Student: The starting design is a 63-residue minibinder against an ArsR family transcriptional regulator from Bacillales.

Target: MSQQQDVCEVTCIHKDKVMRLRKELDGSCSDRVSDLFKLLADQTRVTIVHALALEKELCVCDVCAVVGCSKATASHHLRLLKKWGLAKSRKEGKFVYYAMNDDAVRQLVKLTFLHEKSKEGQADQELAE

Starting design: PSPEEEMEQMFNNVRAEMAEGASDEDMEIGFAEMEAMIDDELDEEAARRWRRRLRRMRRRFRQ

Here is the predicted structure of the unmutated complex.
Amino acid sequence: MSQQQDVCEVTCIHKDKVMRLRKELDGSCSDRVSDLFKLLADQTRVTIVHALALEKELCVCDVCAVVGCSKATASHHLRLLKKWGLAKSRKEGKFVYYAMNDDAVRQLVKLTFLHEKSKEGQADQELAE
Amino acid sequence: PSPEEEMEQMFNNVRAEMAEGASDEDMEIGFAEMEAMIDDELDEEAARRWRRRLRRMRRRFRQ
């Protein structure tokens, strides 16, 4: 038995809308977008990205202090972020600095954290009942 | 984890990146981060052992 046979029969679709959307989505970067969200699906790493989104740049020690993680953990996540193209780095003397490499991702991350904060207020109201 | 366990984690991560063909810039940044950890976090005996391992990795990378 095939799950594919549950697909809607032709008469229930809006053909013009479907064709228009298929054309818009043709050549889409869904794989790259999916990889971005998988990259952000780590609590420590997303906290680091949030800190980077709020500042022009941070050294590894600053990341450790803000996030509350070890240098090895901070270094690992920052290097991974650079490998995926979300962060860039520069060495200045003994310090290595990291910055966000993409303003669109910076805004996306800031927005998601603001959104989750609004849910926190909502949950607190429900508990007070 | 202990400072030496964290040092080993950092070392293994940079070694894996070297094997994957990391750029000269990324490798020098990794070396700098390891040096900072050795200097700041490890006792004298552990620091000597890890400096030796770091020198070997640098030598291998330059080849």
């Amino acid at each position: 038995m095939s799950q594919q046979q549950d697909v809607c029969e032709v008469t229930c679709i809006h053909k013009d809308k479907v064709m228009r959307l298929r054309k818009e989505l043709d050549g889409s970067c869904s794989d790259r977008v999916s990889d971005l969200f998988k990259l952000l699906a780590d609590q420590t790493r997303v906290t680091i990205v949030h800190a980077l989104a709020l500042e022009k740049e941070l050294c590894v020690c600053d990341v450790c202090a803000v996030v509350g993680c070890s240098k090895a953990t901070a270094s690992h996540h920052l290097r991974l972020l650079k490998k995926w193209g979300l962060a860039k780095s520069r060495k200045e003397g003994k310090f290595v600095y990291y910055a966000m490499n993409d303003d669109a991702v910076r805004q996306l991350v800031k927005l998601t954290f603001l959104h989750e904060k609004s849910k926190e207020g909502q949950a607190d109201q429900e508990l007070a009942e | 984890p202990s400072p030496e366990e964290e040092m080993e984690q950092m070392f293994n991560n940079v070694r894996a990146e070297m094997a994957e063909g990391a750029s000269d810039e990324d490798m020098e940044i990794g070396f700098a981060e390891m040096e900072a950890m050795i200097d700041d976090e490890l006792d004298e005996e552990a620091a000597r052992r890890w400096r030796r391992r770091l020198r070997r990795m640098r030598r291998r990378f330059r080849q």

How does it sit?

Tutor: Two binder helices lie against a positively charged surface. On helix 1, E6, M10 and N13 meet the target's S70, A72 and H76, while E17 and E20 form salt bridges with its R79 and K83. On helix 2, E25 and D26 pair with target K82, I29 rests on V96, E33 reaches S75, R79 and Y98, and D40 pairs with K71. All structures and binding effects here are computed, and would need experiments to confirm them.

Student: What does the first trial, I29W in helix 2, do?

Tutor: It is predicted to be severely damaging. I29 lies against V96 on a target strand, and with tryptophan the binder can no longer be placed reliably. The large ring probably does not fit.

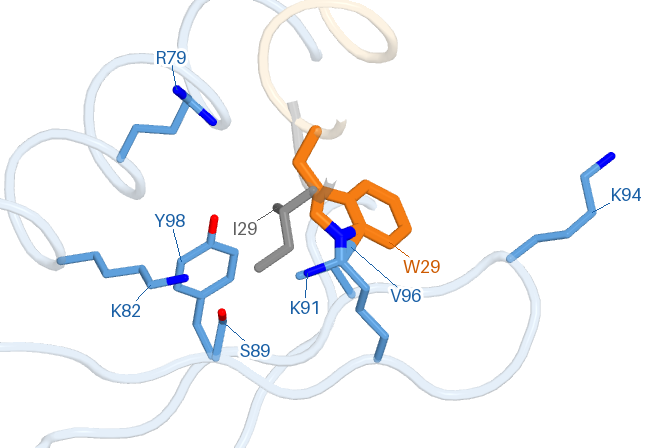
I29W near target R79, K82 and V96, with the old side chain gray, the new one orange and target residues blue. Dashes in these pictures mark polar contacts in a single prediction; the text follows the consensus of the predictions, so the two can differ.

Student: And E41D, farther along that helix?

Tutor: The predicted effect is positive, so this becomes the parent, the design that further mutations build on. E41 only grazes target K71, whereas D41 lies against it and forms a salt bridge, suggesting that the shorter acid places its charge better. Binder D40 loses its bridge to K71 and D26 its backbone hydrogen bond to R79, but M10 gains contact with target S75, and I29 with R79 and K82.

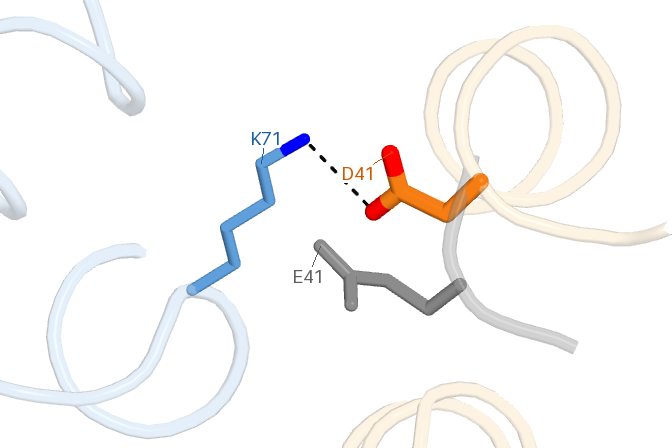
E41D beside target K71.

Student: What about E25H, early in helix 2?

Tutor: It is expected to hurt badly. E25 forms a salt bridge with target K82, and the variant has no dependable binding arrangement. A mostly neutral histidine presumably cannot replace that charge.

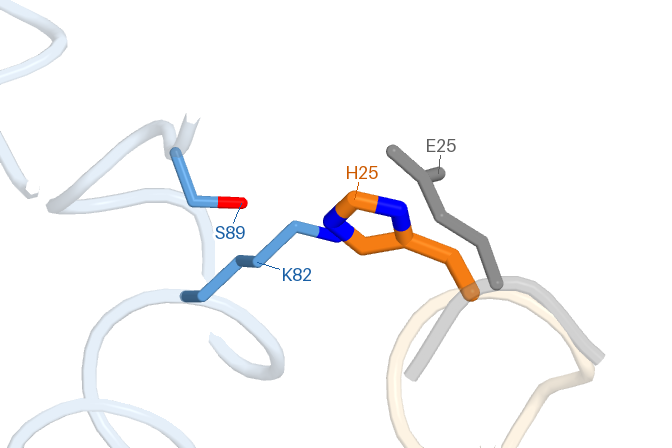
E25H laid onto the parent's pose, with target K82 and S89.

Student: How does N13Y/E17D/E25D fare?

Tutor: It is predicted to strengthen binding and becomes the parent. In helix 1, N13 touches target H76, while the broader Y13 covers A72 too. The shortened acids at 17 and 25 keep their bridges to target R79 and K82. This trial alone cannot divide the credit.

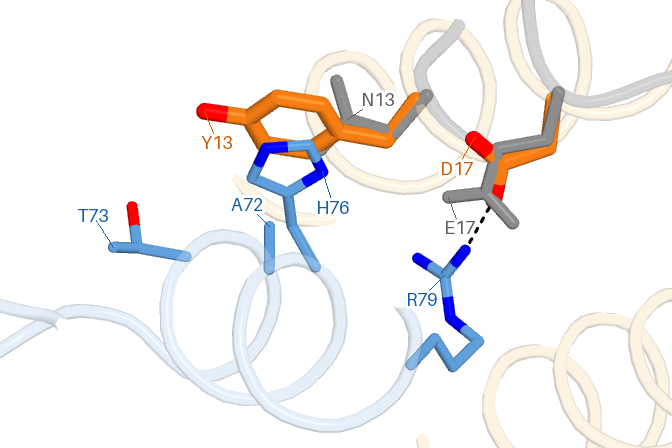
N13Y and E17D with target A72, H76 and R79.

Student: And Q9L/G30E/A36D, across both helices?

Tutor: The predicted effect is strongly negative. In the parent, Q9 hydrogen-bonds to target S70 and touches A72, while G30 and A36 just brush R79 and K94. The variant's placement is uncertain, so the contacts cannot single out a culprit.

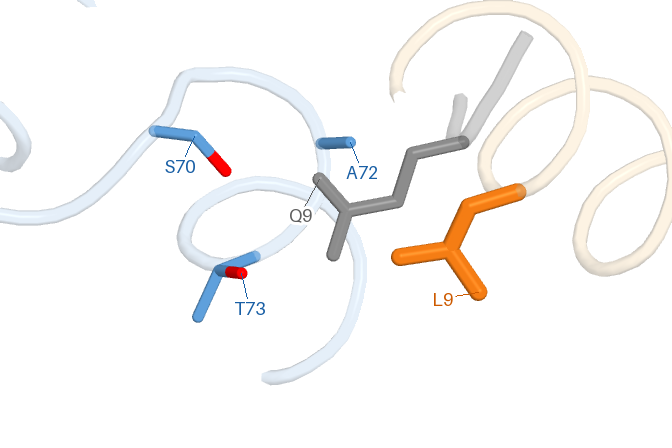
Q9L near target S70, A72 and T73.

Student: What if D17E restores the glutamate in helix 1?

Tutor: That is predicted to weaken binding. Both acids bridge to target R79, and glutamate even adds a hydrogen bond to H76, so the contacts do not explain the loss. The comparison does isolate a preference for aspartate in this parent.

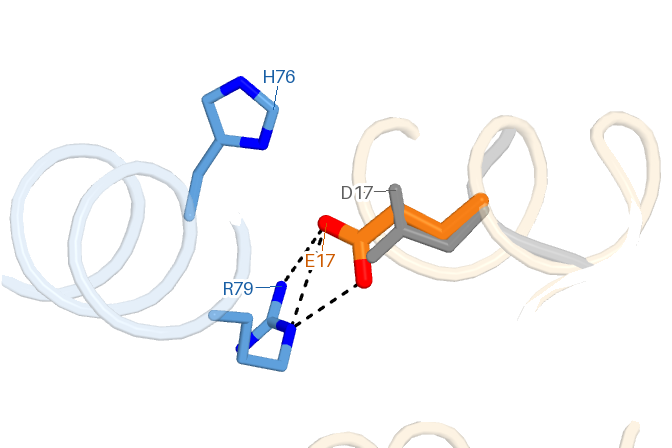
D17E with target H76 and R79.

Student: What happens with E6H/M10L/V14W, all in helix 1?

Tutor: Together they are expected to hurt greatly. E6 lies against target S70, M10 against A72 and S75, and V14 at the fringe of R79. No trustworthy complex emerges afterward. Lost charge, altered shape or added bulk could each be responsible.

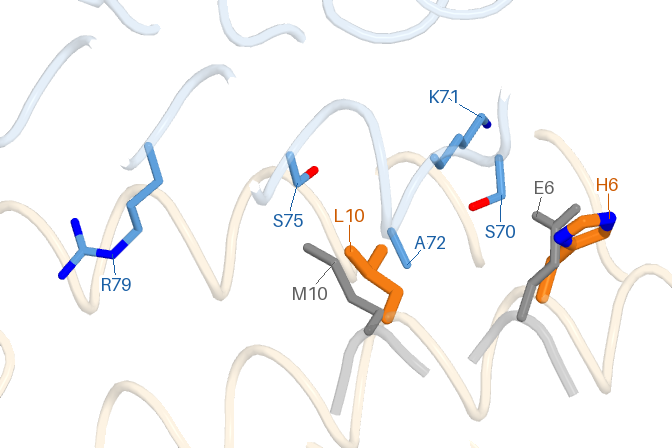
M10L and E6H near target S70, K71, A72 and S75.

Student: How about D25N?

Tutor: It is predicted to be very damaging. The salt bridge to target K82 becomes a neutral hydrogen bond. Since asparagine is nearly the same size as aspartate, the charge appears to be what matters, which also fits E25H.

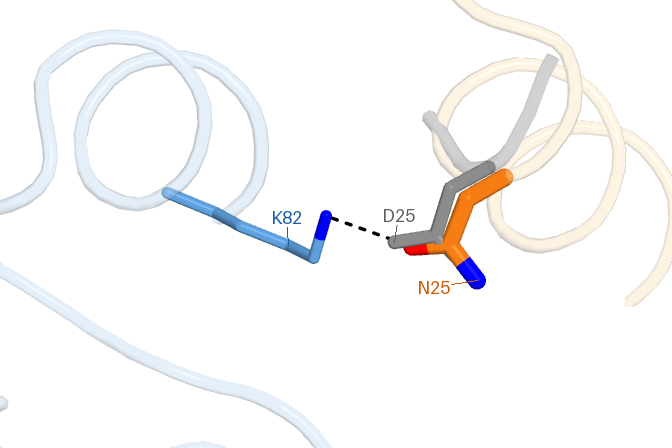
D25N beside target K82.

Student: And D26Y, next door?

Tutor: Predicted binding weakens sharply. D26 also pairs with target K82, and with tyrosine the binder finds no convincing position. The lysine seems to favor a cluster of acids, though the ring's bulk may also interfere.

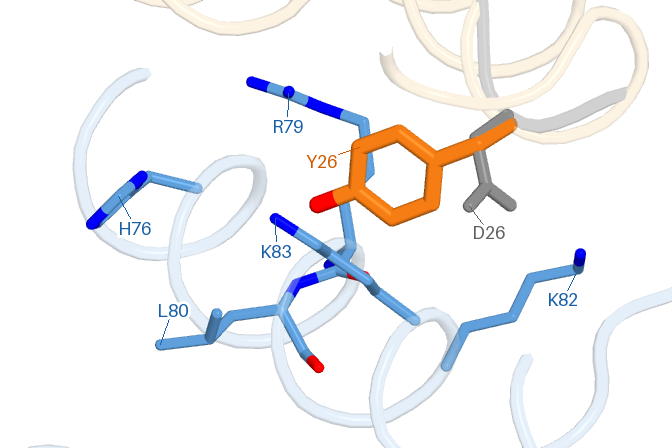
D26Y laid onto the parent's pose, with target R79, K82 and K83.

Student: What does E6D do, near the start of helix 1?

Tutor: It is predicted to be advantageous and is carried forward. E6 rests against target S70, whereas D6 contacts K71 and hydrogen-bonds to the backbone of K71 and A72. Binder P1 now meets S70. Those backbone groups begin a target helix, where a short acid is well suited to accepting hydrogen bonds, which may explain the gain.

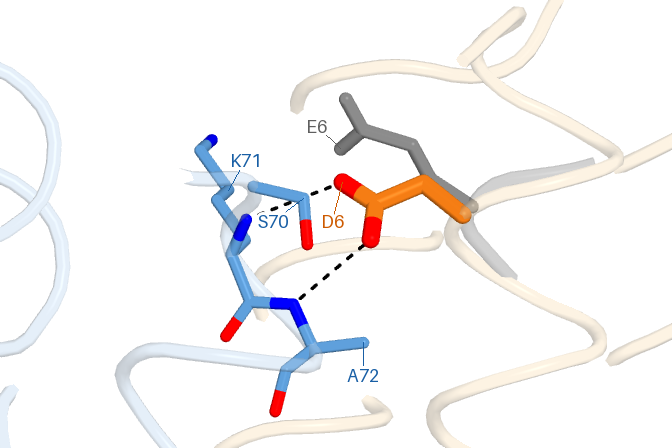
E6D with target S70, K71 and A72.

Student: What about I29T?

Tutor: The predicted effect is negative. Isoleucine spans target R79, K82 and V96, but the smaller, more polar threonine reaches only R79. Taken with I29W, this suggests a space suited to a medium-sized hydrophobic side chain.

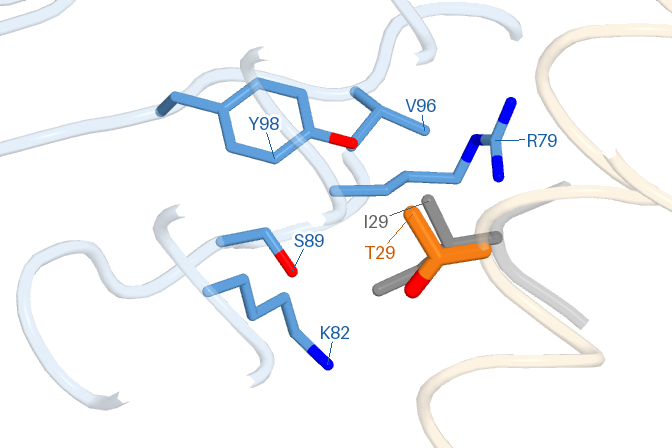
I29T among target R79, K82 and V96.

Student: And D25Y?

Tutor: It is expected to hurt a great deal. Tyrosine lies along target K82 and hydrogen-bonds to the backbone of S89, but the salt bridge disappears, and binder I29 loses touch with R79 and K82. The new contacts apparently cannot make up for those losses.

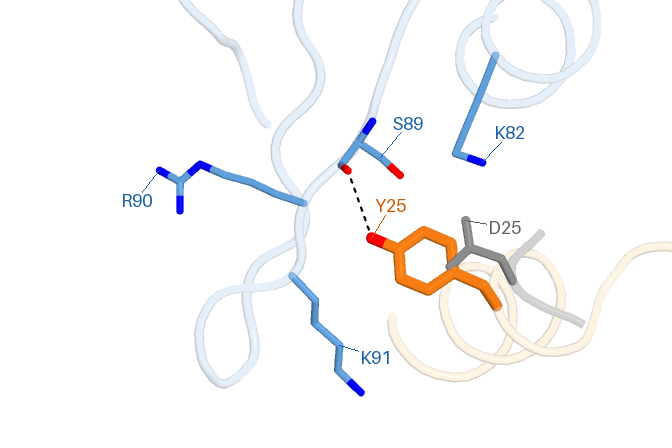
D25Y near target K82 and S89.

Student: How does E33Q, in the middle of helix 2, turn out?

Tutor: It is predicted to weaken binding greatly. E33 nestles against target V60, V96 and Y98, hydrogen-bonds to S75 and Y98, and forms a salt bridge with R79. Glutamine offers only hydrogen bonds to S75 and R79. Binder I29 also loses its packing with R79, and D41 with K71, so this acid probably helps seat the whole helix.

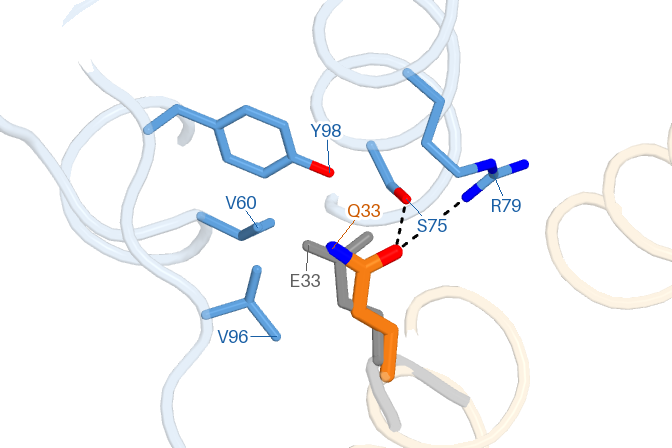
E33Q with target V60, S75, R79, V96 and Y98.

Student: What about D40Y on the same helix?

Tutor: It is predicted to be tolerated, with about the same result, and the parent stays. A salt bridge to target K94 gives way to ring packing against K94 and F95, while binder E20 loses its bridge to K83. The packing may roughly offset the lost charge pairs.

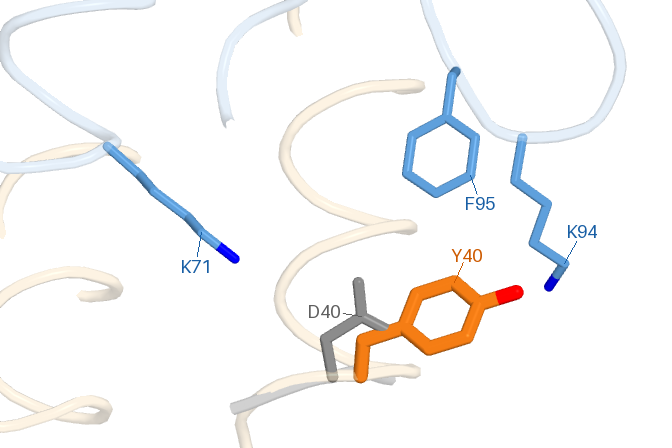
D40Y near target K71, K94 and F95.

Student: And M10D in helix 1?

Tutor: The predicted effect is strongly negative. Methionine covers target A72 and S75. Aspartate keeps A72 and gains a salt bridge to R79, but loses S75. Even on this positive surface, a long nonpolar side chain seems more useful here than another acid.

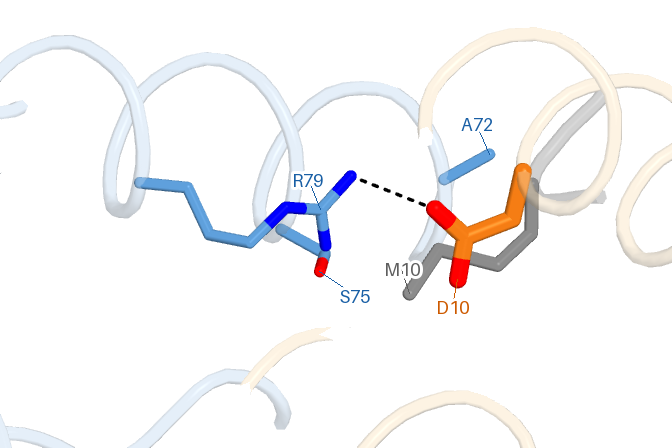
M10D with target A72, S75 and R79.

Student: What comes of P1T/D17W/M37E?

Tutor: The combination is predicted to be highly damaging. In the parent, P1 at the binder's tip touches target S70, D17 pairs with R79, and M37 in helix 2 leans on K71. The variant cannot be positioned with confidence. Losing the acid at 17 is a plausible cause, but it is not isolated.

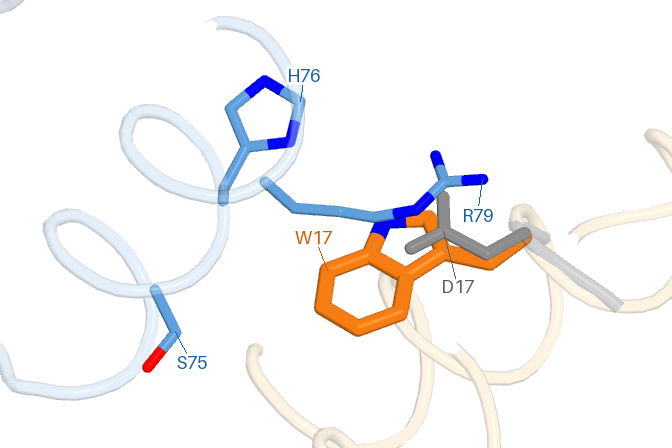
D17W near target S75, H76 and R79.

Student: And Y13F?

Tutor: Its predicted effect is about neutral, so the parent keeps tyrosine. Either ring lies against target A72 and H76, which suggests that the hydroxyl adds little.

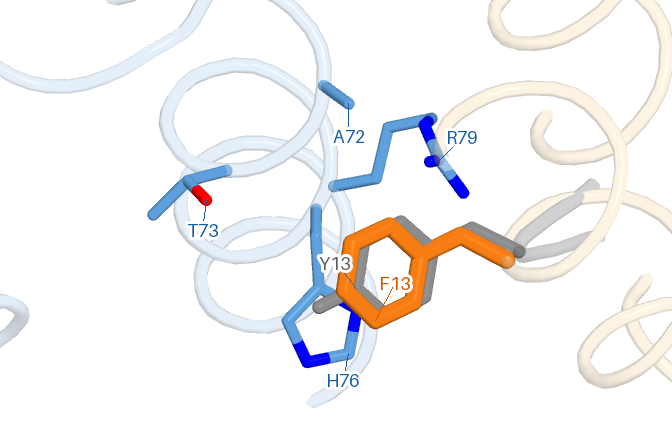
Y13F with target A72 and H76.

Student: Which design is best overall?

Tutor: The one carrying E6D/N13Y/E17D/E25D/E41D. It is predicted to bind far better than the starting design, with a confidently modelled interface.

Its sequence: PSPEEDMEQMFNYVRADMAEGASDDDMEIGFAEMEAMIDDDLDEEAARRWRRRLRRMRRRFRQ

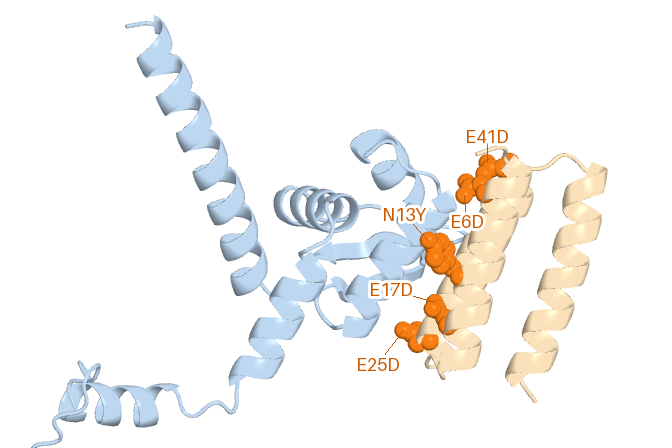
The whole final complex, with the target pale blue, the binder pale orange and side chains that differ from the start as orange spheres.

Student: So what does this target want from a binder?

Tutor: The predictions favor well-placed acids: binder positions 25 and 26 facing target K82, and E33 among S75, R79 and Y98. They prefer aspartate to glutamate at 17 against R79, at 41 against K71, and at 6 against the backbone of K71 and A72.

Between those charges they favor nonpolar packing, with methionine at binder position 10 and isoleucine at 29. Tyrosine or phenylalanine serves at 13, and position 40 accepts aspartate or tyrosine. They argue against removing the charge at 25 or 33, putting a bulky ring at 26 or 29, shrinking 29 to a polar residue, or trading the methionine at 10 for an acid.